The target is a helix-turn-helix domain-containing protein from Orbaceae, possibly one domain of a longer chain.

Target sequence: MINDESNISRLITMSELQEMTQLCRNTLMSLADKGEFHVYKLGKRRIAFKLEEIEDWLTRCKVKLS

The binder is a nanobody, with starting sequence: QVQLQESGGGLVQAGGSLRLSCAKSGRTSSLYSDGWFRQAPGKEREFVAAILKFGDITNYADSVKGRFTILRDKGMNTAYLQMNSLEPEDTAVYYCAASRSVFFNPANVNFWGQGTQVTVSS

This is the structural model for those sequences.
Amino acid sequence: MINDESNISRLITMSELQEMTQLCRNTLMSLADKGEFHVYKLGKRRIAFKLEEIEDWLTRCKVKLS
Amino acid sequence: QVQLQESGGGLVQAGGSLRLSCAKSGRTSSLYSDGWFRQAPGKEREFVAAILKFGDITNYADSVKGRFTILRDKGMNTAYLQMNSLEPEDTAVYYCAASRSVFFNPANVNFWGQGTQVTVSS
């Protein structure tokens, strides 16, 4: 099993997620609280999101491009 | 930094086909949508087609549905626009575009290609 922290390339920041989705922090945190995807803590102050979970969530939302 | 390079444009008779390519280079891992816009002389740039990185979700302008197909080669960081049944009204400069957002519109485009001319003669 590869350590999840060693797979940094699969993690994205809050800023990256906001740009990806065009949603504000409070909305994204509310979605995570509801279980759509998880917030991951990296050390003391940093949070991240798993790209795979975000992909799954967006697929469930039937995101329309345009 | 990301660079987009279009190729495949040219002159074709009505009813013909062309395949445009857009090769992406640089830091492409944060790009989540790409696609094509076009601009005819005297007109505004208009959306043609887009593809989302995840799930192969596509969208097309009504004027090209059924005739154009957007595809991508995941291993090559290259997107393609297959244009069939071309009409003189398809004549335009075609621009490849890429975005860090899953919403593909001009305001969200982060990187534009230089454009390639497509001319359809009757």

The site combines a helical surface, including the target's Glu19, Met20, Leu51, Glu55 and Leu58, with loop residues at Gln22 and along the tail from Val63 to Ser66. The nanobody meets it with its three binding loops, CDR1, CDR2 and CDR3. Residues are numbered sequentially along each chain, without an antibody numbering scheme. All structures and binding outcomes here are computed predictions, not measurements. Each round mutates the template, the best design so far, and is judged against it.

Round 1 changes the binder's leucine 52 to arginine and valine 109 to tyrosine. Leu52, in CDR2, rests against the target's Leu65, while Val109, in CDR3, has no stable contact. The pair is predicted to weaken binding greatly, and no reliable pose emerges. A charge beside a hydrophobic leucine is a plausible cause, though either mutation could be responsible.

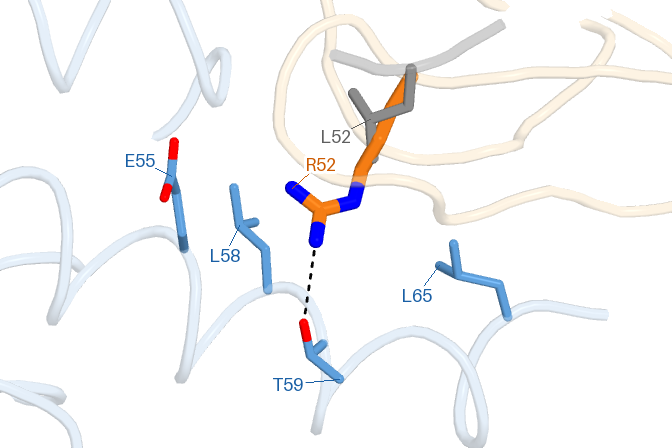
Leucine 52 to arginine near the target's Glu55, Leu58, Thr59 and Leu65, with the old side chain gray, the new one orange and target residues blue. Only one of the repeated predictions is pictured each time, with dashes for its possible hydrogen bonds; the text goes by what most predictions agree on, which may be fewer bonds.

Round 2 takes phenylalanine 104 to tyrosine, at a CDR3 position that only grazes the target's Ser66. The variant underperforms badly in silico and cannot be placed with confidence. Tyrosine adds just a hydroxyl, which may be hard to accommodate here, but so faint a contact does not explain the loss.

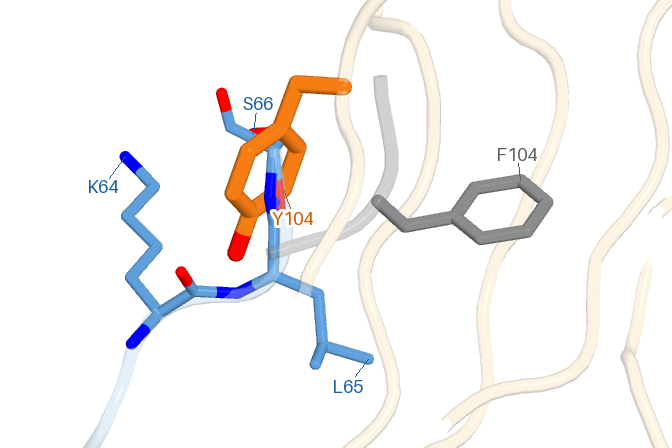
Phenylalanine 104 to tyrosine, overlaid on the template's pose, beside the target's Lys64, Leu65 and Ser66.

Round 3 combines tyrosine 32 to tryptophan with phenylalanine 104 to tyrosine. The binder's Tyr32, in CDR1, lies against the target's Met20 and Leu51, and Phe104 brushes Ser66. This design comes out far behind in the prediction, with an uncertain pose. Since Tyr104 alone does similar damage, the round says little about tryptophan.

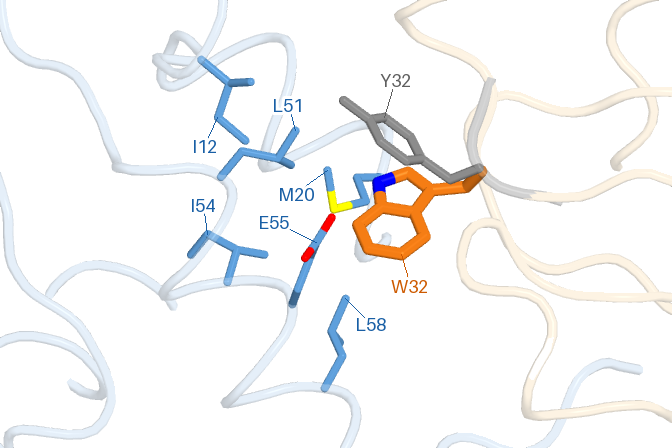
Tyrosine 32 to tryptophan, overlaid on the template's pose, among the target's Ile12, Met20, Leu51 and Leu58.

Round 4 mutates phenylalanine 54 to arginine and arginine 100 to tyrosine. Phe54, in CDR2, packs against the target's Glu55 and Leu58, and Arg100, in CDR3, forms a salt bridge with its Glu19. The combination is expected to reduce affinity sharply, and the binding mode is unresolved. It gives up both an aromatic contact and a charge pair, and their costs cannot be separated.

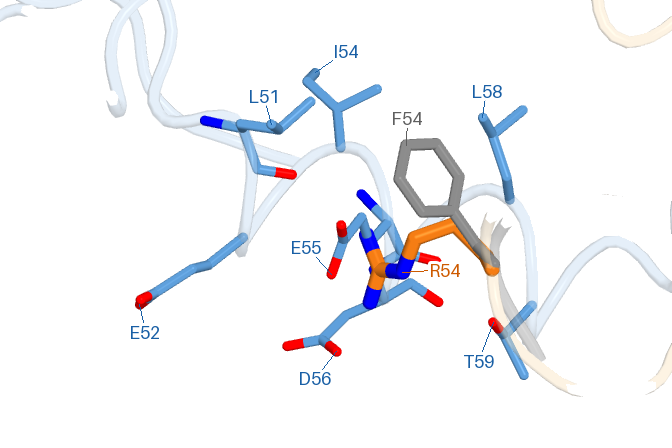
Phenylalanine 54 to arginine, overlaid on the template's pose, near the target's Glu55, Leu58 and Thr59.

Round 5 changes serine 101 to tyrosine and phenylalanine 103 to valine, both in CDR3. The serine hydrogen-bonds to the backbone of the target's Met20, and the phenylalanine covers its Thr21 and Gln22. The modelled interface deteriorates severely, leaving no dependable pose. Tyrosine may be unable to reproduce serine's close bond, or valine may cover too little surface.

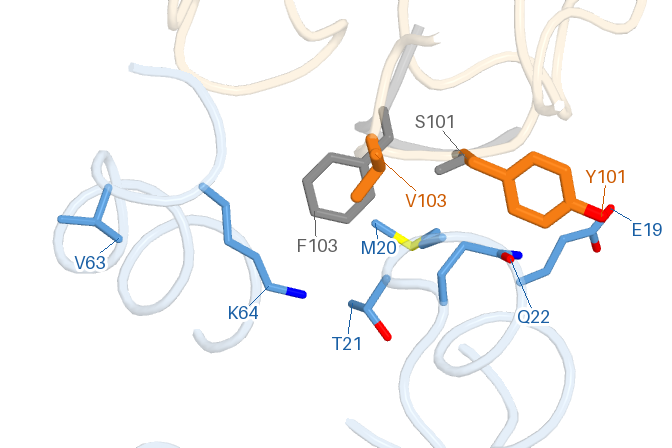
Serine 101 to tyrosine and phenylalanine 103 to valine, with the target's Glu19 through Gln22, Val63 and Lys64.

Round 6 tests asparagine 108 to aspartate, where CDR3 makes glancing contact with the target's Gln22. Binding is predicted to weaken greatly, and the model settles on no clear arrangement. Aspartate keeps the shape but trades a hydrogen-bond donor for a negative charge. That might disturb the loop, although the contacts offer no explanation.

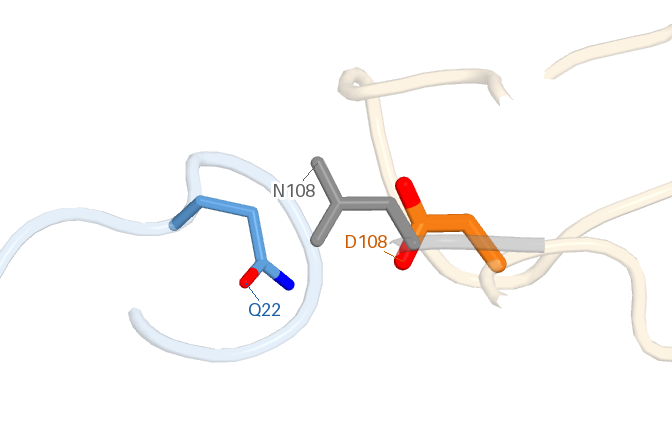
Asparagine 108 to aspartate beside the target's Gln22.

Round 7 turns tyrosine 32 to arginine, replacing the ring that sits on the target's Met20 and Leu51. In silico the variant underperforms by a wide margin and lacks a trustworthy pose. These nonpolar neighbours probably suit a flat aromatic ring better than a flexible, charged chain.

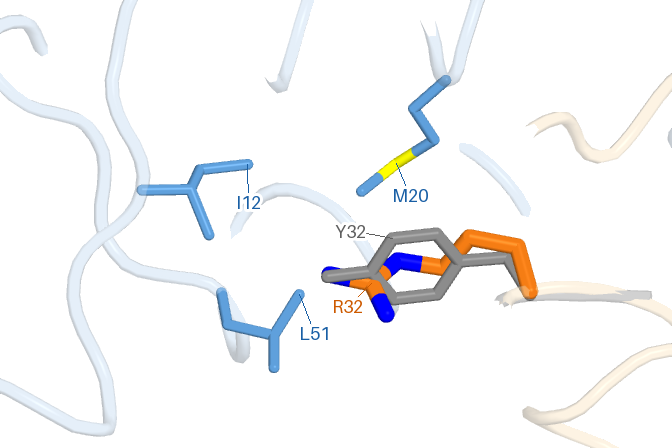
Tyrosine 32 to arginine, overlaid on the template's pose, near the target's Ile12, Met20 and Leu51.

Round 8 pairs arginine 100 to tyrosine with serine 101 to tryptophan. The original residues make the salt bridge to the target's Glu19 and the hydrogen bond to its Met20 backbone. Expected affinity is much reduced, and no convincing complex forms. Neither aromatic residue is likely to replace the polar interaction it removes, but their separate effects are unknown.

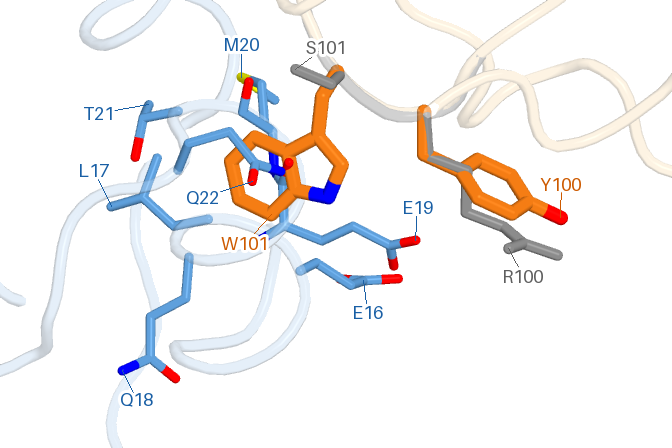
Arginine 100 to tyrosine and serine 101 to tryptophan, overlaid on the template's pose, along the target's Glu16 through Gln22.

Round 9 changes serine 101 to asparagine, again at the residue bonded to the target's Met20 backbone. The variant comes out behind in the prediction, though less drastically than the earlier ones, and its pose is uncertain. Asparagine can also donate hydrogen bonds, so the position seems to need serine's particular geometry as well as its polarity.

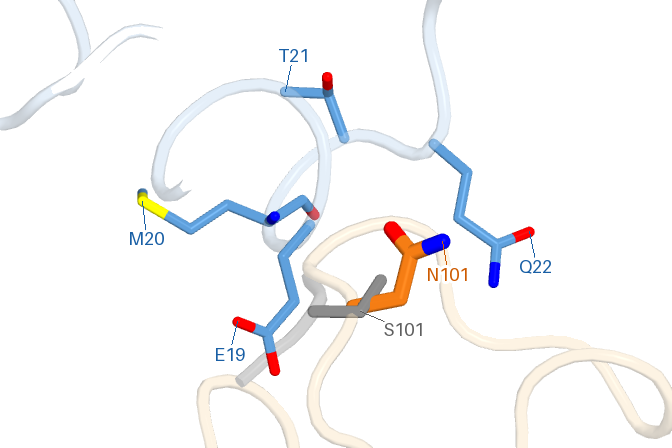
Serine 101 to asparagine beside the target's Glu19, Met20, Thr21 and Gln22.

Round 10 introduces threonine 58 to leucine in CDR2 and phenylalanine 104 to methionine in CDR3. The old residues lightly touch the target's Leu65 and Ser66, respectively. The modelled interface improves, and this design becomes the template.

The new leucine still only skims Leu65, but Met104 forms a backbone-to-backbone hydrogen bond with it. The binder's Ile57 now packs against Leu65 too, and Phe54 and Val102 against the target's Met20. Flexible methionine may let the loop settle closer to the tail than either aromatic ring does, although neither mutation is tested alone.

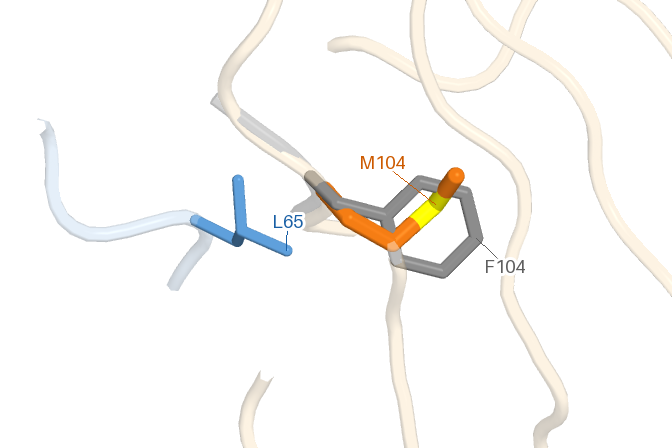
Phenylalanine 104 to methionine beside the target's Leu65.

Round 11 takes serine 101 to lysine. In the new template, this serine makes only light contact with the target's Glu19, Met20 and Gln22. The mutation is predicted to weaken binding substantially, and the nanobody has no well-defined placement. Even with a glutamate nearby, a long cationic chain apparently cannot stand in for a compact hydroxyl.

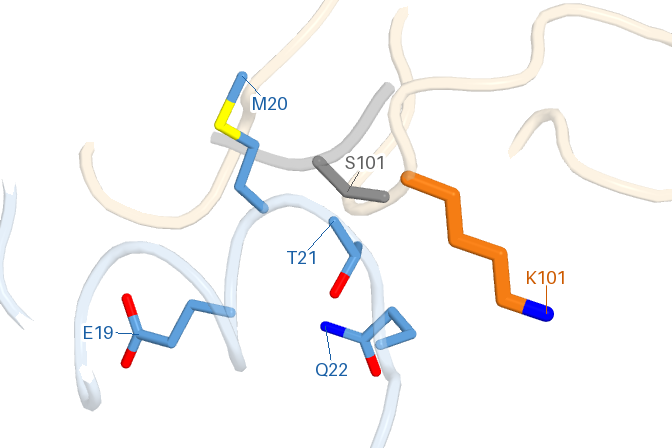
Serine 101 to lysine near the target's Glu19, Met20, Thr21 and Gln22.

Round 12 mutates asparagine 59 to glutamate, at a CDR2 position that hydrogen-bonds to the target's Ser66. The change is expected to enhance affinity and is carried forward.

Glu59 keeps a bond to Ser66, adds a salt bridge with the target's Lys64, and both packs against Leu65 and Ser66 and hydrogen-bonds to their backbone. Its longer reach and negative charge seem to match this tail well, outweighing the loss of contact between the binder's Phe54 and the target's Met20.

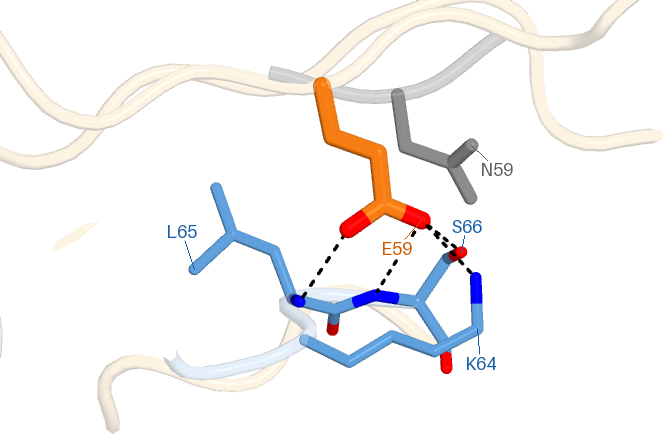
Asparagine 59 to glutamate alongside the target's Lys64, Leu65 and Ser66.

Round 13 swaps lysine 53 to glutamate, at a CDR2 position with no persistent target contact. The variant falls far behind in the prediction, without a credible pose. The contacts do not account for this, and the nearby Arg10 of the target might even have favored an acid. Lys53 could instead matter to the loop's own shape.

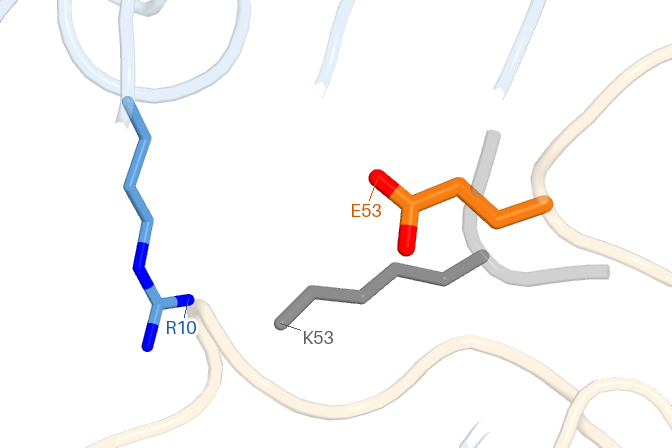
Lysine 53 to glutamate near the target's Arg10.

Round 14 changes isoleucine 57 to serine. This CDR2 isoleucine is packed against the target's Thr59 and Leu65. The variant strongly outperforms the template in silico and replaces it.

Ser57 itself hardly reaches Leu65, and the gains appear elsewhere. The backbone of the binder's Ser29 hydrogen-bonds to the target's Arg10, Asn110 bonds to its Glu19, and Phe54 returns to its Met20. Removing a branched side chain may let the whole nanobody seat better, so a residue that makes contact can still be in the way.

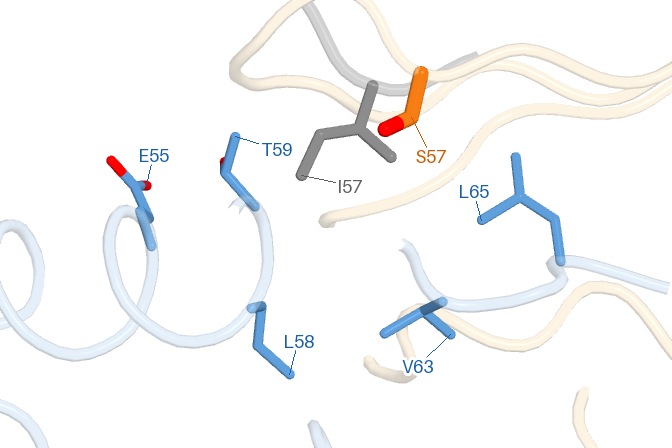
Isoleucine 57 to serine near the target's Leu58, Thr59, Val63 and Leu65.

Round 15 tries serine 101 to glycine, in a template where the serine again bonds to the target's Met20 backbone. The modelled interface deteriorates markedly. Gly101 just brushes Glu19 and Met20, and the bond from the binder's Asn110 to Glu19 disappears. With larger and smaller replacements both faring poorly, serine probably provides a close fit that also steadies CDR3.

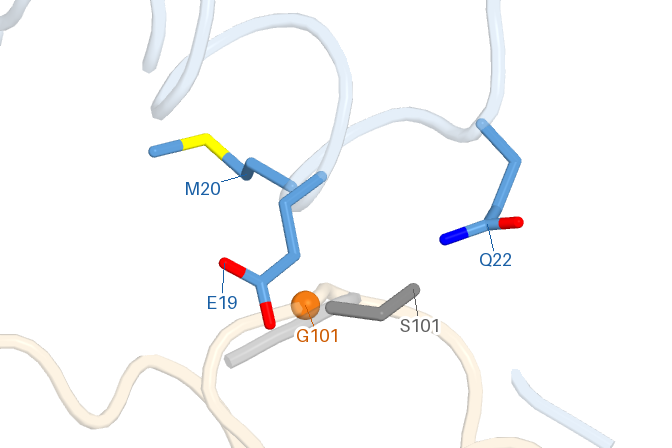
Serine 101 to glycine beside the target's Glu19, Met20 and Gln22.

Round 16 combines isoleucine 51 to proline with phenylalanine 103 to leucine. Ile51, in CDR2, grazes the target's Leu65, while Phe103 spreads over its Thr21, Gln22 and Val63. A large reduction in affinity is expected, and the pose is unreliable. Proline could distort the backbone, or leucine could fail to cover what the ring does.

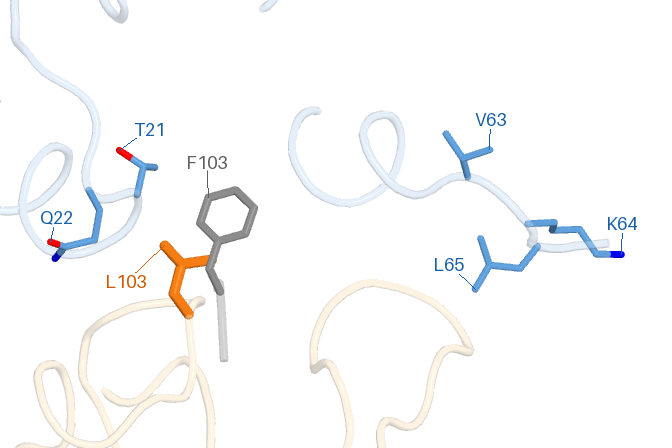
Phenylalanine 103 to leucine among the target's Thr21, Gln22, Val63, Lys64 and Leu65.

Round 17 converts tyrosine 32 to proline, at the CDR1 contact with the target's Met20 and Leu51. Predicted binding is far weaker, and the model cannot settle on a complex. Like arginine, proline lacks the aromatic face that this patch appears to favor, and it may also bend the loop.

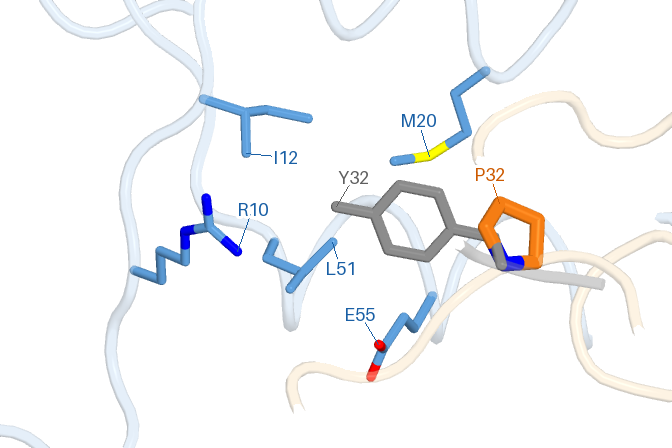
Tyrosine 32 to proline near the target's Ile12, Met20, Leu51 and Glu55.

Round 18 reverts glutamate 59 to asparagine. The glutamate pairs with the target's Lys64 and engages Leu65 and Ser66. The reversion underperforms heavily in silico. Asn59 retains only a hydrogen bond to Ser66, and new packing of the binder's Val102 on the target's Val63 does not compensate. This supports the inference that glutamate's charge and reach matter here.

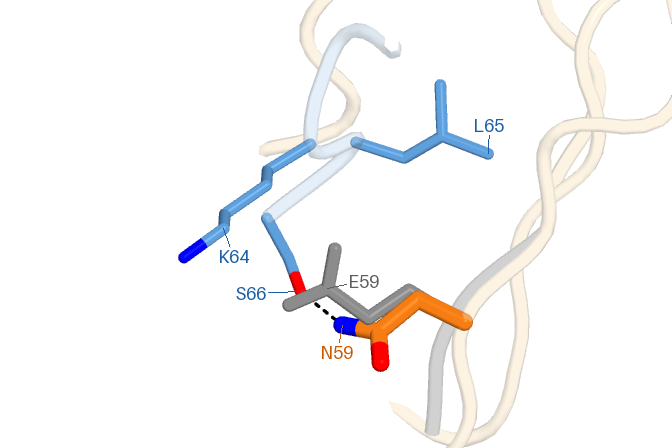
Glutamate 59 to asparagine alongside the target's Lys64, Leu65 and Ser66.

Round 19 changes asparagine 105 to arginine, at a CDR3 position that makes no lasting contact. Predicted binding is essentially unchanged, so the template stays. Arg105 lies against the target's Ser66 and bonds to its backbone, while the binder's Ser101 trades its hydrogen bond to the target's Met20 for simple packing. The gain and loss may cancel.

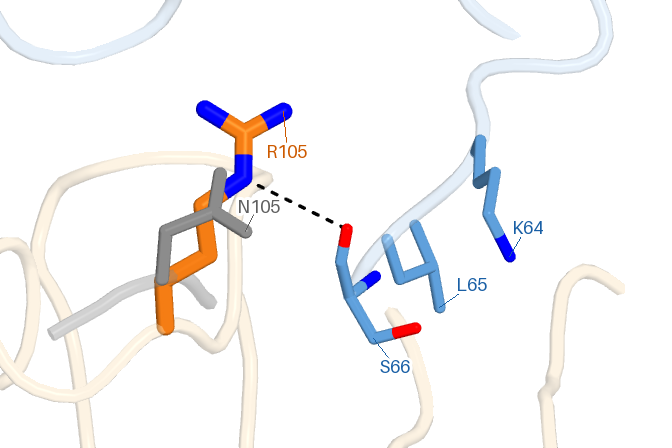
Asparagine 105 to arginine near the target's Lys64, Leu65 and Ser66.

The best design overall comes from round 14. It carries isoleucine 57 to serine, threonine 58 to leucine, asparagine 59 to glutamate and phenylalanine 104 to methionine. It comes out far ahead of the start in the prediction, with a confidently modelled interface.

Final sequence: QVQLQESGGGLVQAGGSLRLSCAKSGRTSSLYSDGWFRQAPGKEREFVAAILKFGDSLEYADSVKGRFTILRDKGMNTAYLQMNSLEPEDTAVYYCAASRSVFMNPANVNFWGQGTQVTVSS

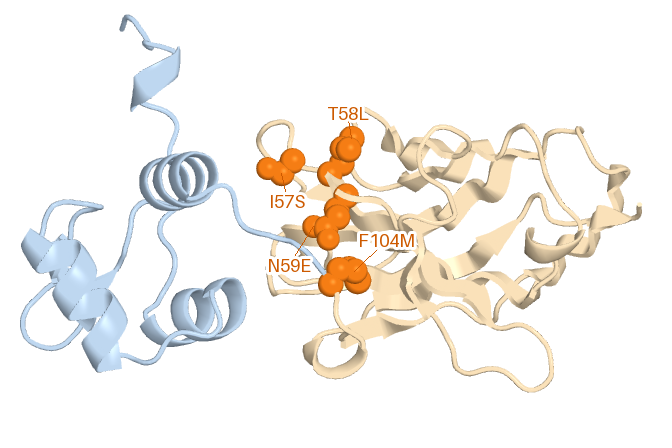
The whole final complex, with the target pale blue, the binder pale orange and the side chains that differ from the start as orange spheres.

Against this target, the predictions favor a binder that holds both the surface around Met20 and the tail. On the first, they favor tyrosine at binder position 32, over Met20 and Leu51, and serine at 101, close to the Met20 backbone, which Val102 also bonds to. The binder's Phe54 and Phe103 supply aromatic packing, and Arg100 pairs with the target's Glu19, though these are only ever mutated alongside other residues.

At the tail, the predictions favor glutamate at binder position 59 to meet the target's Lys64, a small serine at 57, and methionine at 104 together with leucine at 58. The binder's Ala50 and Leu52 give the target's Leu65 a nonpolar surface to rest on. The changes to avoid are arginine or proline at binder position 32, any tested replacement of Ser101, tyrosine at 104, and acidic residues at 53 or 108, where the predicted cost is large despite little direct contact.